A helical minibinder against serine acetyltransferase

The surface that the binder covered on this Bacteroidota serine acetyltransferase was mostly helical, a patch of leucines, isoleucines and phenylalanines with polar and charged side chains among them. All structures and binding outcomes here were computed predictions, and none was measured in an assay.

Target sequence: MDEVIKDVRYHFPNKDEVDIIENIKTNQNELTMFLFRIGSTLHMANLEELKPQIHFLMKDLCSCEIYFNSMIDEGFYIVHGEGTIIGSRNTIGKGFVIHQNCTIGHKVNGSGSGNTIGNDVKMYCNSSILGALTIGDNVTIGAHTMVNKDIEANSTVISTSRLDYL

Starting binder: MDNRIIRYLKLLIELLKIQIEARKDHPSPDLDRDIQILGPLQDGVEALKADVAAMKANGEHDDDDADN

Structure prediction before any mutation:
Amino acid sequence: MDEVIKDVRYHFPNKDEVDIIENIKTNQNELTMFLFRIGSTLHMANLEELKPQIHFLMKDLCSCEIYFNSMIDEGFYIVHGEGTIIGSRNTIGKGFVIHQNCTIGHKVNGSGSGNTIGNDVKMYCNSSILGALTIGDNVTIGAHTMVNKDIEANSTVISTSRLDYL
Amino acid sequence: MDNRIIRYLKLLIELLKIQIEARKDHPSPDLDRDIQILGPLQDGVEALKADVAAMKANGEHDDDDADN
């Protein structure tokens, strides 16, 4: 419970604790954050038996997948969680904000380290980080952007598209 | 072991019961699976409470009755 309160208050310092707790009951994004904090705590305590049940509840109730052996520091915030997948073995700093249909994954399945993501990174909808990449602090990844290279701190990365009006 | 995980699991069990009750008049395979998860969660809490009780018997003052 304290982790979810800290996660929310990182971005909204004056948010009332009672409101945060009540939102877990009605807001799928805060429920996802709560389920992740449960699963991560089970993982760090080497309590493997319940992890599949928590993972299933996240998929069933929230339409989201976050692997519990990924480390996400304080201030994890999901703006919209549907379709978002955070793969295994990532290390993510404070203040991480993620939107819907995002992917943090590996370019090659199986072994190896995950991505290392700094503090205050934001991923907008339909963006992805693929590989064993280093993403610096204060990076913004724009909507529909696929990142397959290391990104320096304080960068904004976008993918450009052309609109054809018919 | 930290009493925090026991409190979290107890809260999750309460939330899941609320979600199940709200959906009881609209049966589905997903509802059935959520109901089936409830037993393992409750058993897991009891096993963790037993582990904490064993640790307290061995010497430290941790509170393992967080949600009563």

The binder laid two helices across this patch. Each step mutated the baseline, meaning the best design up to that point, beginning with the starting binder.

The first step combined L16S and Q19V in the first helix. Binder Leu16 had rested on target Leu57, while Gln19 only grazed target Lys25, Leu31 and Leu61. Predicted binding suffered, and the variant could not be placed reliably on the target. Serine probably gave up a hydrophobic contact, though either mutation could have been responsible.

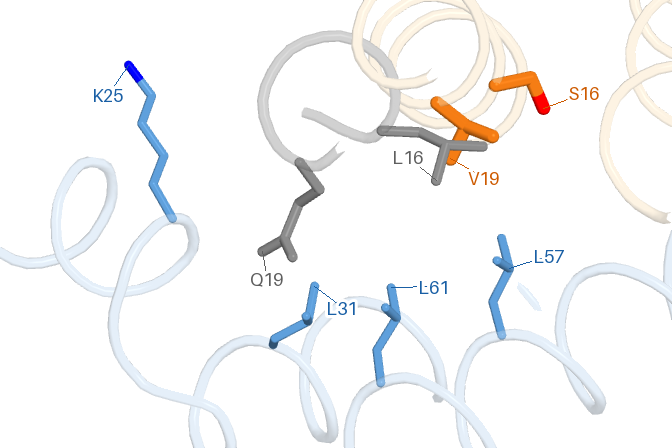
L16S and Q19V laid onto the earlier design's pose, with old side chains in gray, new ones in orange, and target Lys25, Leu31, Leu57 and Leu61 in blue. These views use one predicted model apiece and draw its polar contacts as dashes; the discussion ignores those that don't recur across predictions.

In the second helix, I37F was paired with L41V. Binder Ile37 had lain against target Gln53, Phe56 and Leu57, and Leu41 had brushed target Leu50, Ile54 and Leu57. The variant's affinity was estimated to be lower than the baseline's. No dependable complex emerged, and the effects of enlarging one side chain and shrinking the other could not be separated.

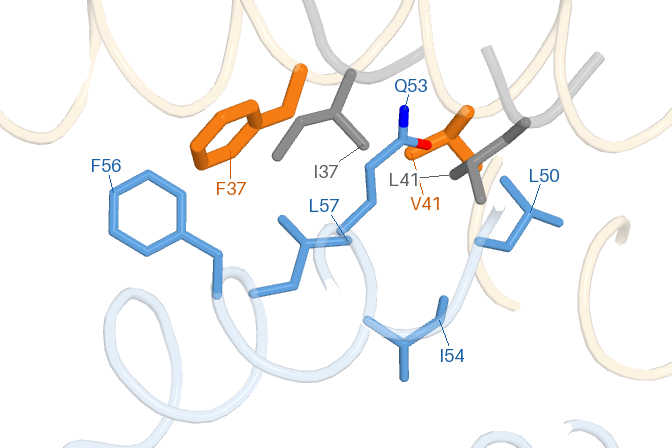
I37F and L41V with target Leu50, Gln53, Ile54, Phe56 and Leu57.

L12M changed a first-helix leucine that sat among target Leu35, Ile38 and Leu57. The mutation was predicted to make the design bind worse, and its position on the target became uncertain. Methionine is also hydrophobic, so the site may have preferred leucine's branched shape to a longer, more flexible chain.

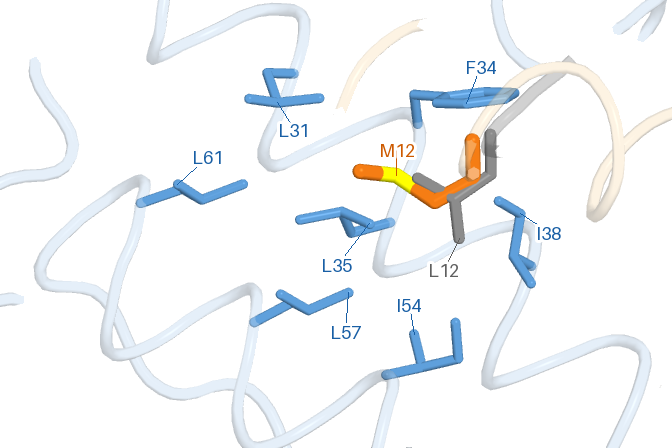
L12M among target residues including Leu35, Ile38 and Leu57.

R33W replaced a second-helix arginine that leaned on target Phe56. The computed verdict on binding was unfavorable. Tryptophan can stack against phenylalanine, but no trustworthy arrangement showed it doing so. Perhaps the rigid ring fitted less easily than arginine's pliable chain.

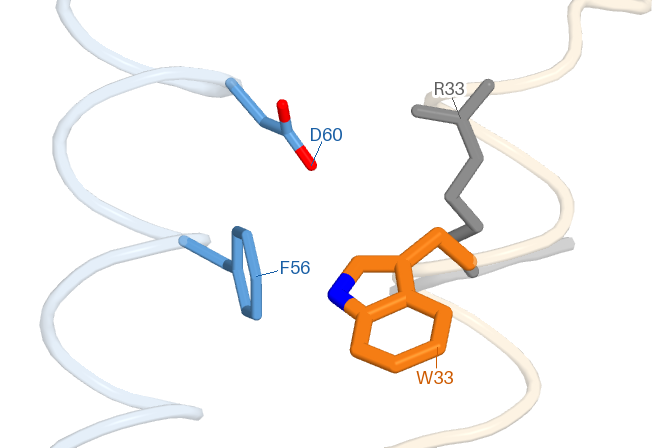
R33W beside target Phe56 and Asp60.

L9E put a carboxylate on the first helix, where leucine had contacted target Leu50. Modelled binding suffered, with no clear docking position. A likely reading was that this hydrophobic spot suited leucine in both size and character, and that glutamate would be costly to remove from water.

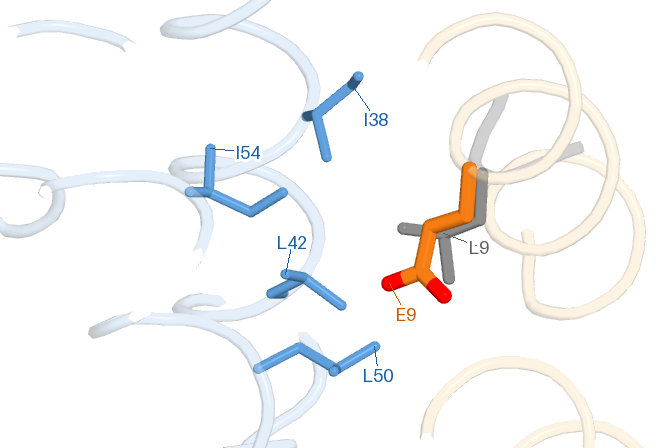
L9E with target Ile38, Leu42, Leu50 and Ile54.

D34M replaced a second-helix aspartate that lay close to the like charge of target Asp60. Affinity was estimated to fall below that of the baseline. There was no reliable structure to explain why, but removing this charge was evidently not enough in this background.

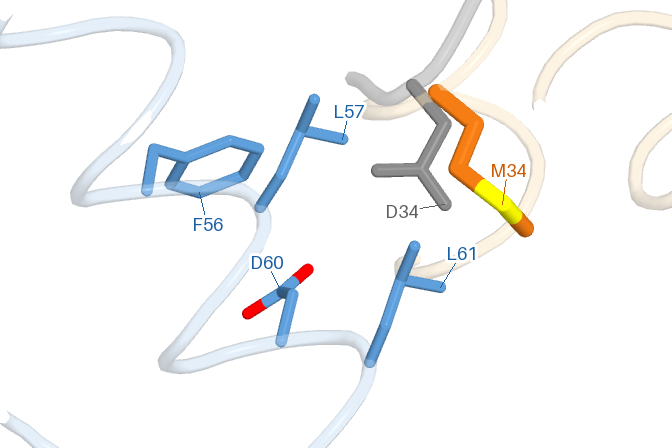
D34M with target Phe56, Leu57, Asp60 and Leu61.

I37Y returned to the binder isoleucine that touched target Gln53, Phe56 and Leu57. The design was predicted to bind worse and had no well-defined placement. Together with the earlier phenylalanine variant, this suggested that the position suited a compact aliphatic group better than a ring.

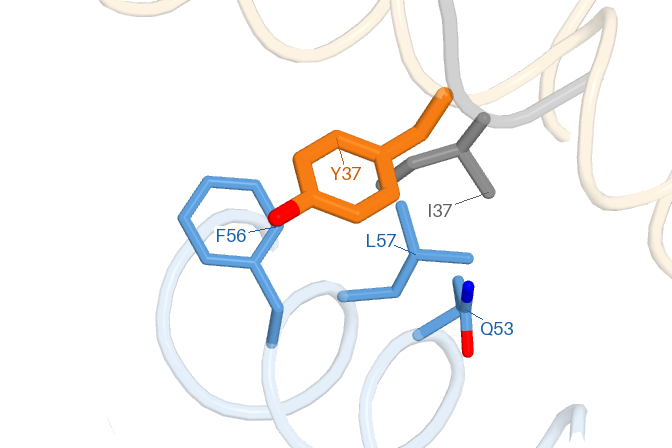
I37Y against target Gln53, Phe56 and Leu57.

D34L and G44F came together in the second helix, where Asp34 neighboured target Asp60 and Gly44 scarcely reached target Leu50. For this pair the predicted effect on binding was unfavorable. The complex was too uncertain to interpret. Leucine may have been a poor match beside the target's carboxylate, or phenylalanine too bulky for a glycine site.

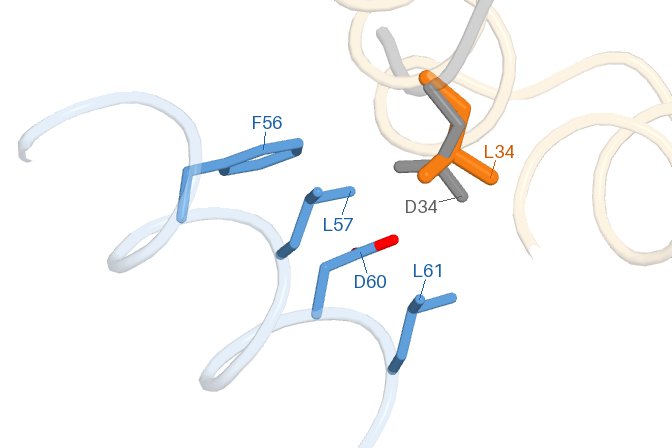
D34L with target Phe56, Leu57, Asp60 and Leu61.

Y8F and L12F altered the first helix. Binder Tyr8 had lain against target Met1, Glu3, Phe34 and Ile38, hydrogen bonding to Glu3 and to the backbone of Met1 and Asp2. Binder Leu12 had touched target Leu35, Ile38 and Leu57. Binding suffered in the prediction, which gave no convincing pose. The lost hydroxyl and the added bulk at position 12 were both plausible causes.

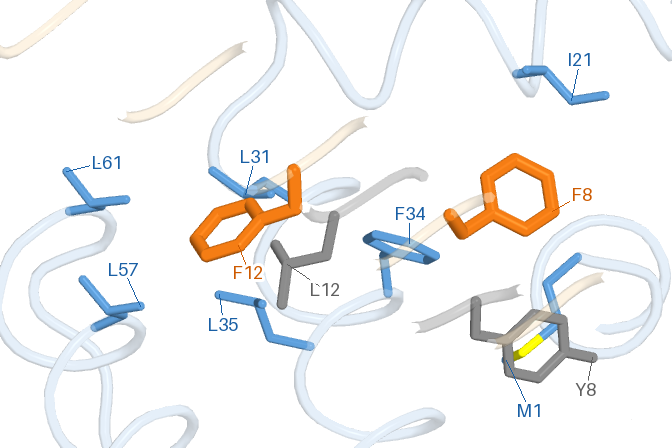
Y8F and L12F with target residues including Met1, Phe34, Leu35 and Leu57.

D30R reversed the charge of a second-helix aspartate that pressed against target Asp60. The variant's affinity was estimated to be higher than the baseline's. Arg30 kept the contact and formed a salt bridge with that aspartate, so the gain probably came from turning repulsion into attraction. D30R was carried forward.

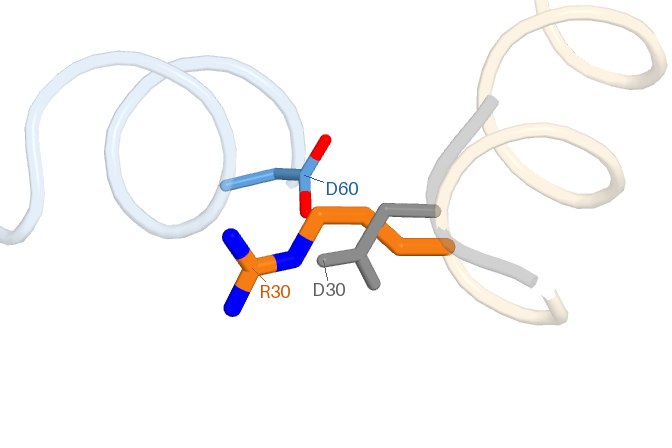
D30R beside target Asp60.

On that baseline, R4M and L9F were made together in the first helix. Binder Arg4 had formed a salt bridge with target Glu3, and Leu9 had rested on target Leu50. The pair was predicted to make binding far worse, and the binder could no longer be positioned with confidence. Methionine could not keep the salt bridge and phenylalanine may have crowded the leucine site, but neither was tested alone.

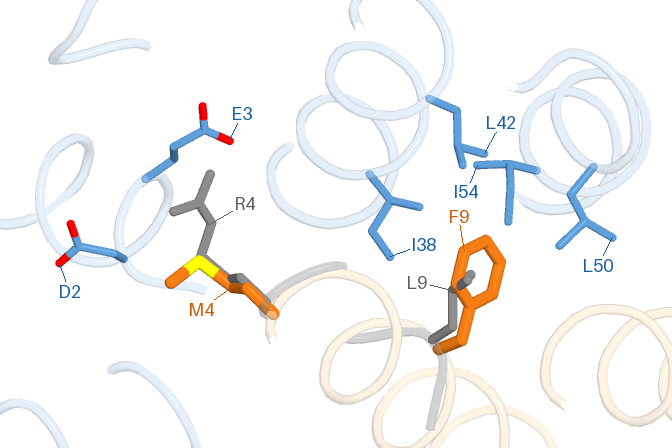
R4M and L9F with target Asp2, Glu3, Ile38, Leu42, Leu50 and Ile54.

L15E and L48F changed one leucine in each helix. Binder Leu15 had touched target Lys25, and Leu48 target Leu47. The computed verdict was strongly unfavorable, with no credible bound arrangement. Although glutamate can pair with lysine, position 15 also had hydrophobic neighbours that may have disfavored a charge. The phenylalanine's share of the loss was unknown.

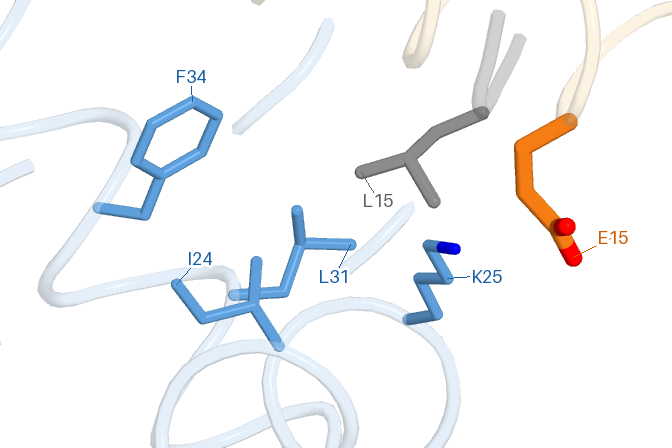
L15E with target Ile24, Lys25, Leu31 and Phe34.

P40D replaced a proline within the second helix that lay against target Gln53. Predicted binding improved greatly. Asp40 kept that contact and added a hydrogen bond to the glutamine, while binder Leu41 settled onto target Leu50. Proline lacks the amide hydrogen that a regular helix needs, so its removal may have helped alongside the new bond. P40D joined D30R in the baseline.

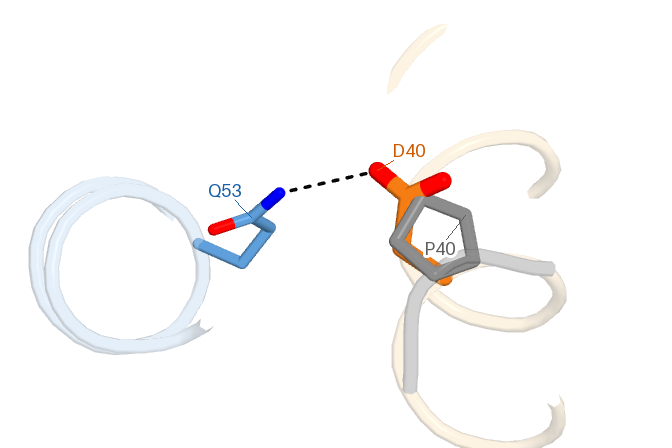
P40D beside target Gln53.

L15I moved the branch point of the first-helix side chain that contacted target Lys25. Affinity was estimated to rise above the baseline's. Ile15 reached target Ile24 and Leu31 as well as Lys25, which suggested that its shape fitted this largely hydrophobic corner more closely. The mutation was kept.

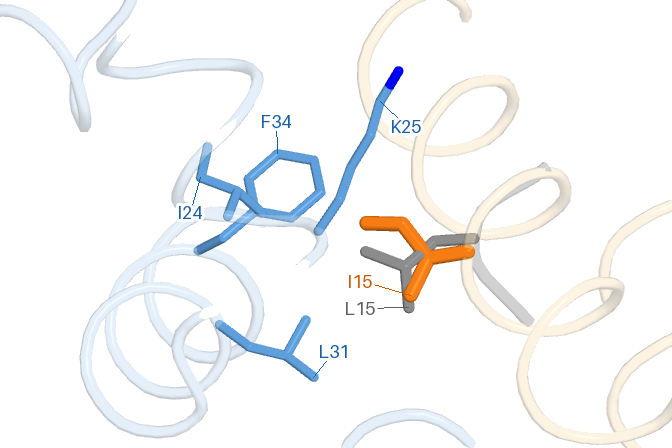
L15I with target Ile24, Lys25, Leu31 and Phe34.

D2L changed an aspartate at the start of the binder's first helix that had no persistent contact with the target. The design was predicted to bind about as well as before. Leu2 only skimmed target Leu47, probably too lightly to matter, and the baseline stayed as it was.

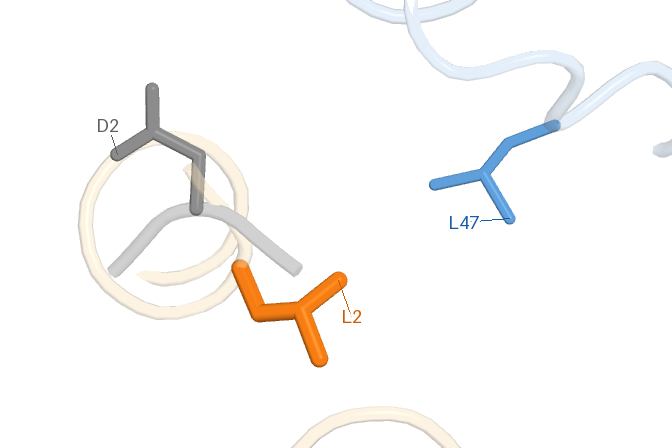
D2L near target Leu47.

D2L was then combined with D34Y. Binder Asp2 had lacked a steady partner, and Asp34 still sat near the negative charge of target Asp60. Here the modelled verdict on binding was favorable. Leu2 again only grazed target Leu47, whereas Tyr34 spread over target Phe56, Leu57, Asp60 and Leu61 and hydrogen bonded to Asp60. Elsewhere, binder Met1 gained contacts with target Thr41 and Ala45, binder Arg7 lost a salt bridge to target Asp2, and binder Leu16 came off target Leu57.

Since D2L alone had been neutral, the tyrosine probably supplied the gain. It offered both a ring and a hydrogen bond donor, which methionine and leucine lacked, although those had been tried on an earlier baseline. Both mutations were carried forward.

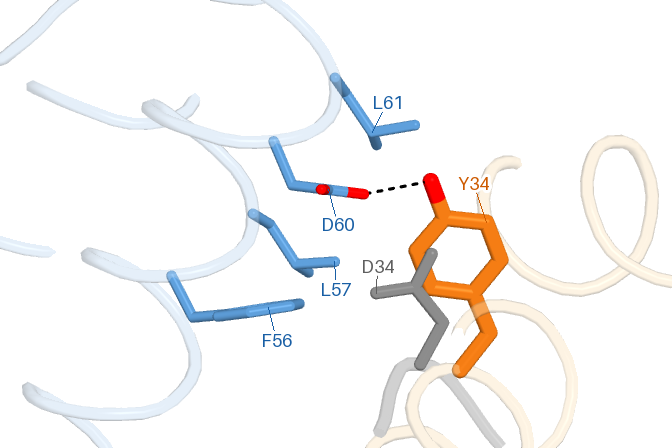
D34Y with target Phe56, Leu57, Asp60 and Leu61.

L9W enlarged the first-helix leucine that rested on target Leu50. Predicted binding suffered badly. Trp9 touched target Leu42 as well as Leu50, and binder Leu11 and Leu16 picked up target Ile24 and Leu57, respectively. In the second helix, however, Asp40 lost its packing against target Gln53, as did Leu41 against target Leu50. The large ring may have displaced that helix, consistent with a site sized for leucine.

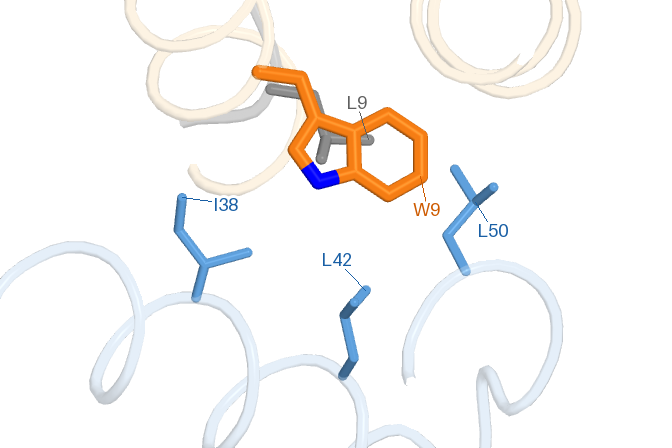
L9W with target Ile38, Leu42 and Leu50.

The best design overall carried D2L, L15I, D30R, D34Y and P40D. It was predicted to bind far better than the starting binder, with a confidently modelled interface.

Final binder: MLNRIIRYLKLLIEILKIQIEARKDHPSPRLDRYIQILGDLQDGVEALKADVAAMKANGEHDDDDADN

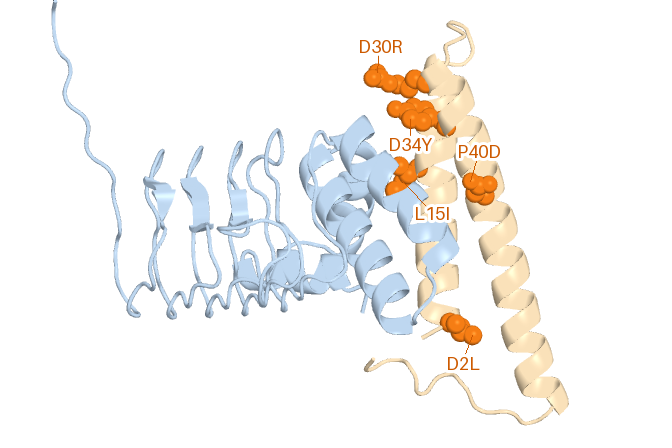
The whole final complex, with the target in pale blue, the binder in pale orange and the side chains that differ from the start as orange spheres.

On the binder's first helix, the predictions favored a row of medium-sized aliphatic side chains: Ile5 against target Thr41 and Leu42, Leu9 against target Leu50, Leu12 among target Leu35, Ile38 and Leu57, and Ile15 against target Ile24, Lys25, Leu31 and Phe34. In the final model, binder Tyr8 and Leu11 also covered target Phe34, Tyr8 hydrogen bonded to target Glu3, and binder Glu14 paired with target Lys25.

On the second helix, they favored Ile37 against target Phe56 and Leu57 and Leu41 against target Leu50, together with partners for the target's polar groups. Target Asp60 was best met by a positive charge at binder position 30 and a tyrosine at 34, and target Gln53 by a hydrogen-bonding aspartate in place of proline at 40. They argued against acidic residues facing target Asp60, against charge or extra bulk at binder position 9, against replacing Leu12, and against aromatic rings at 33 or 37. Added hydrophobic bulk alone was not rewarded, and the predicted gains came where a side chain appeared to match both the shape and the polarity of its neighbours.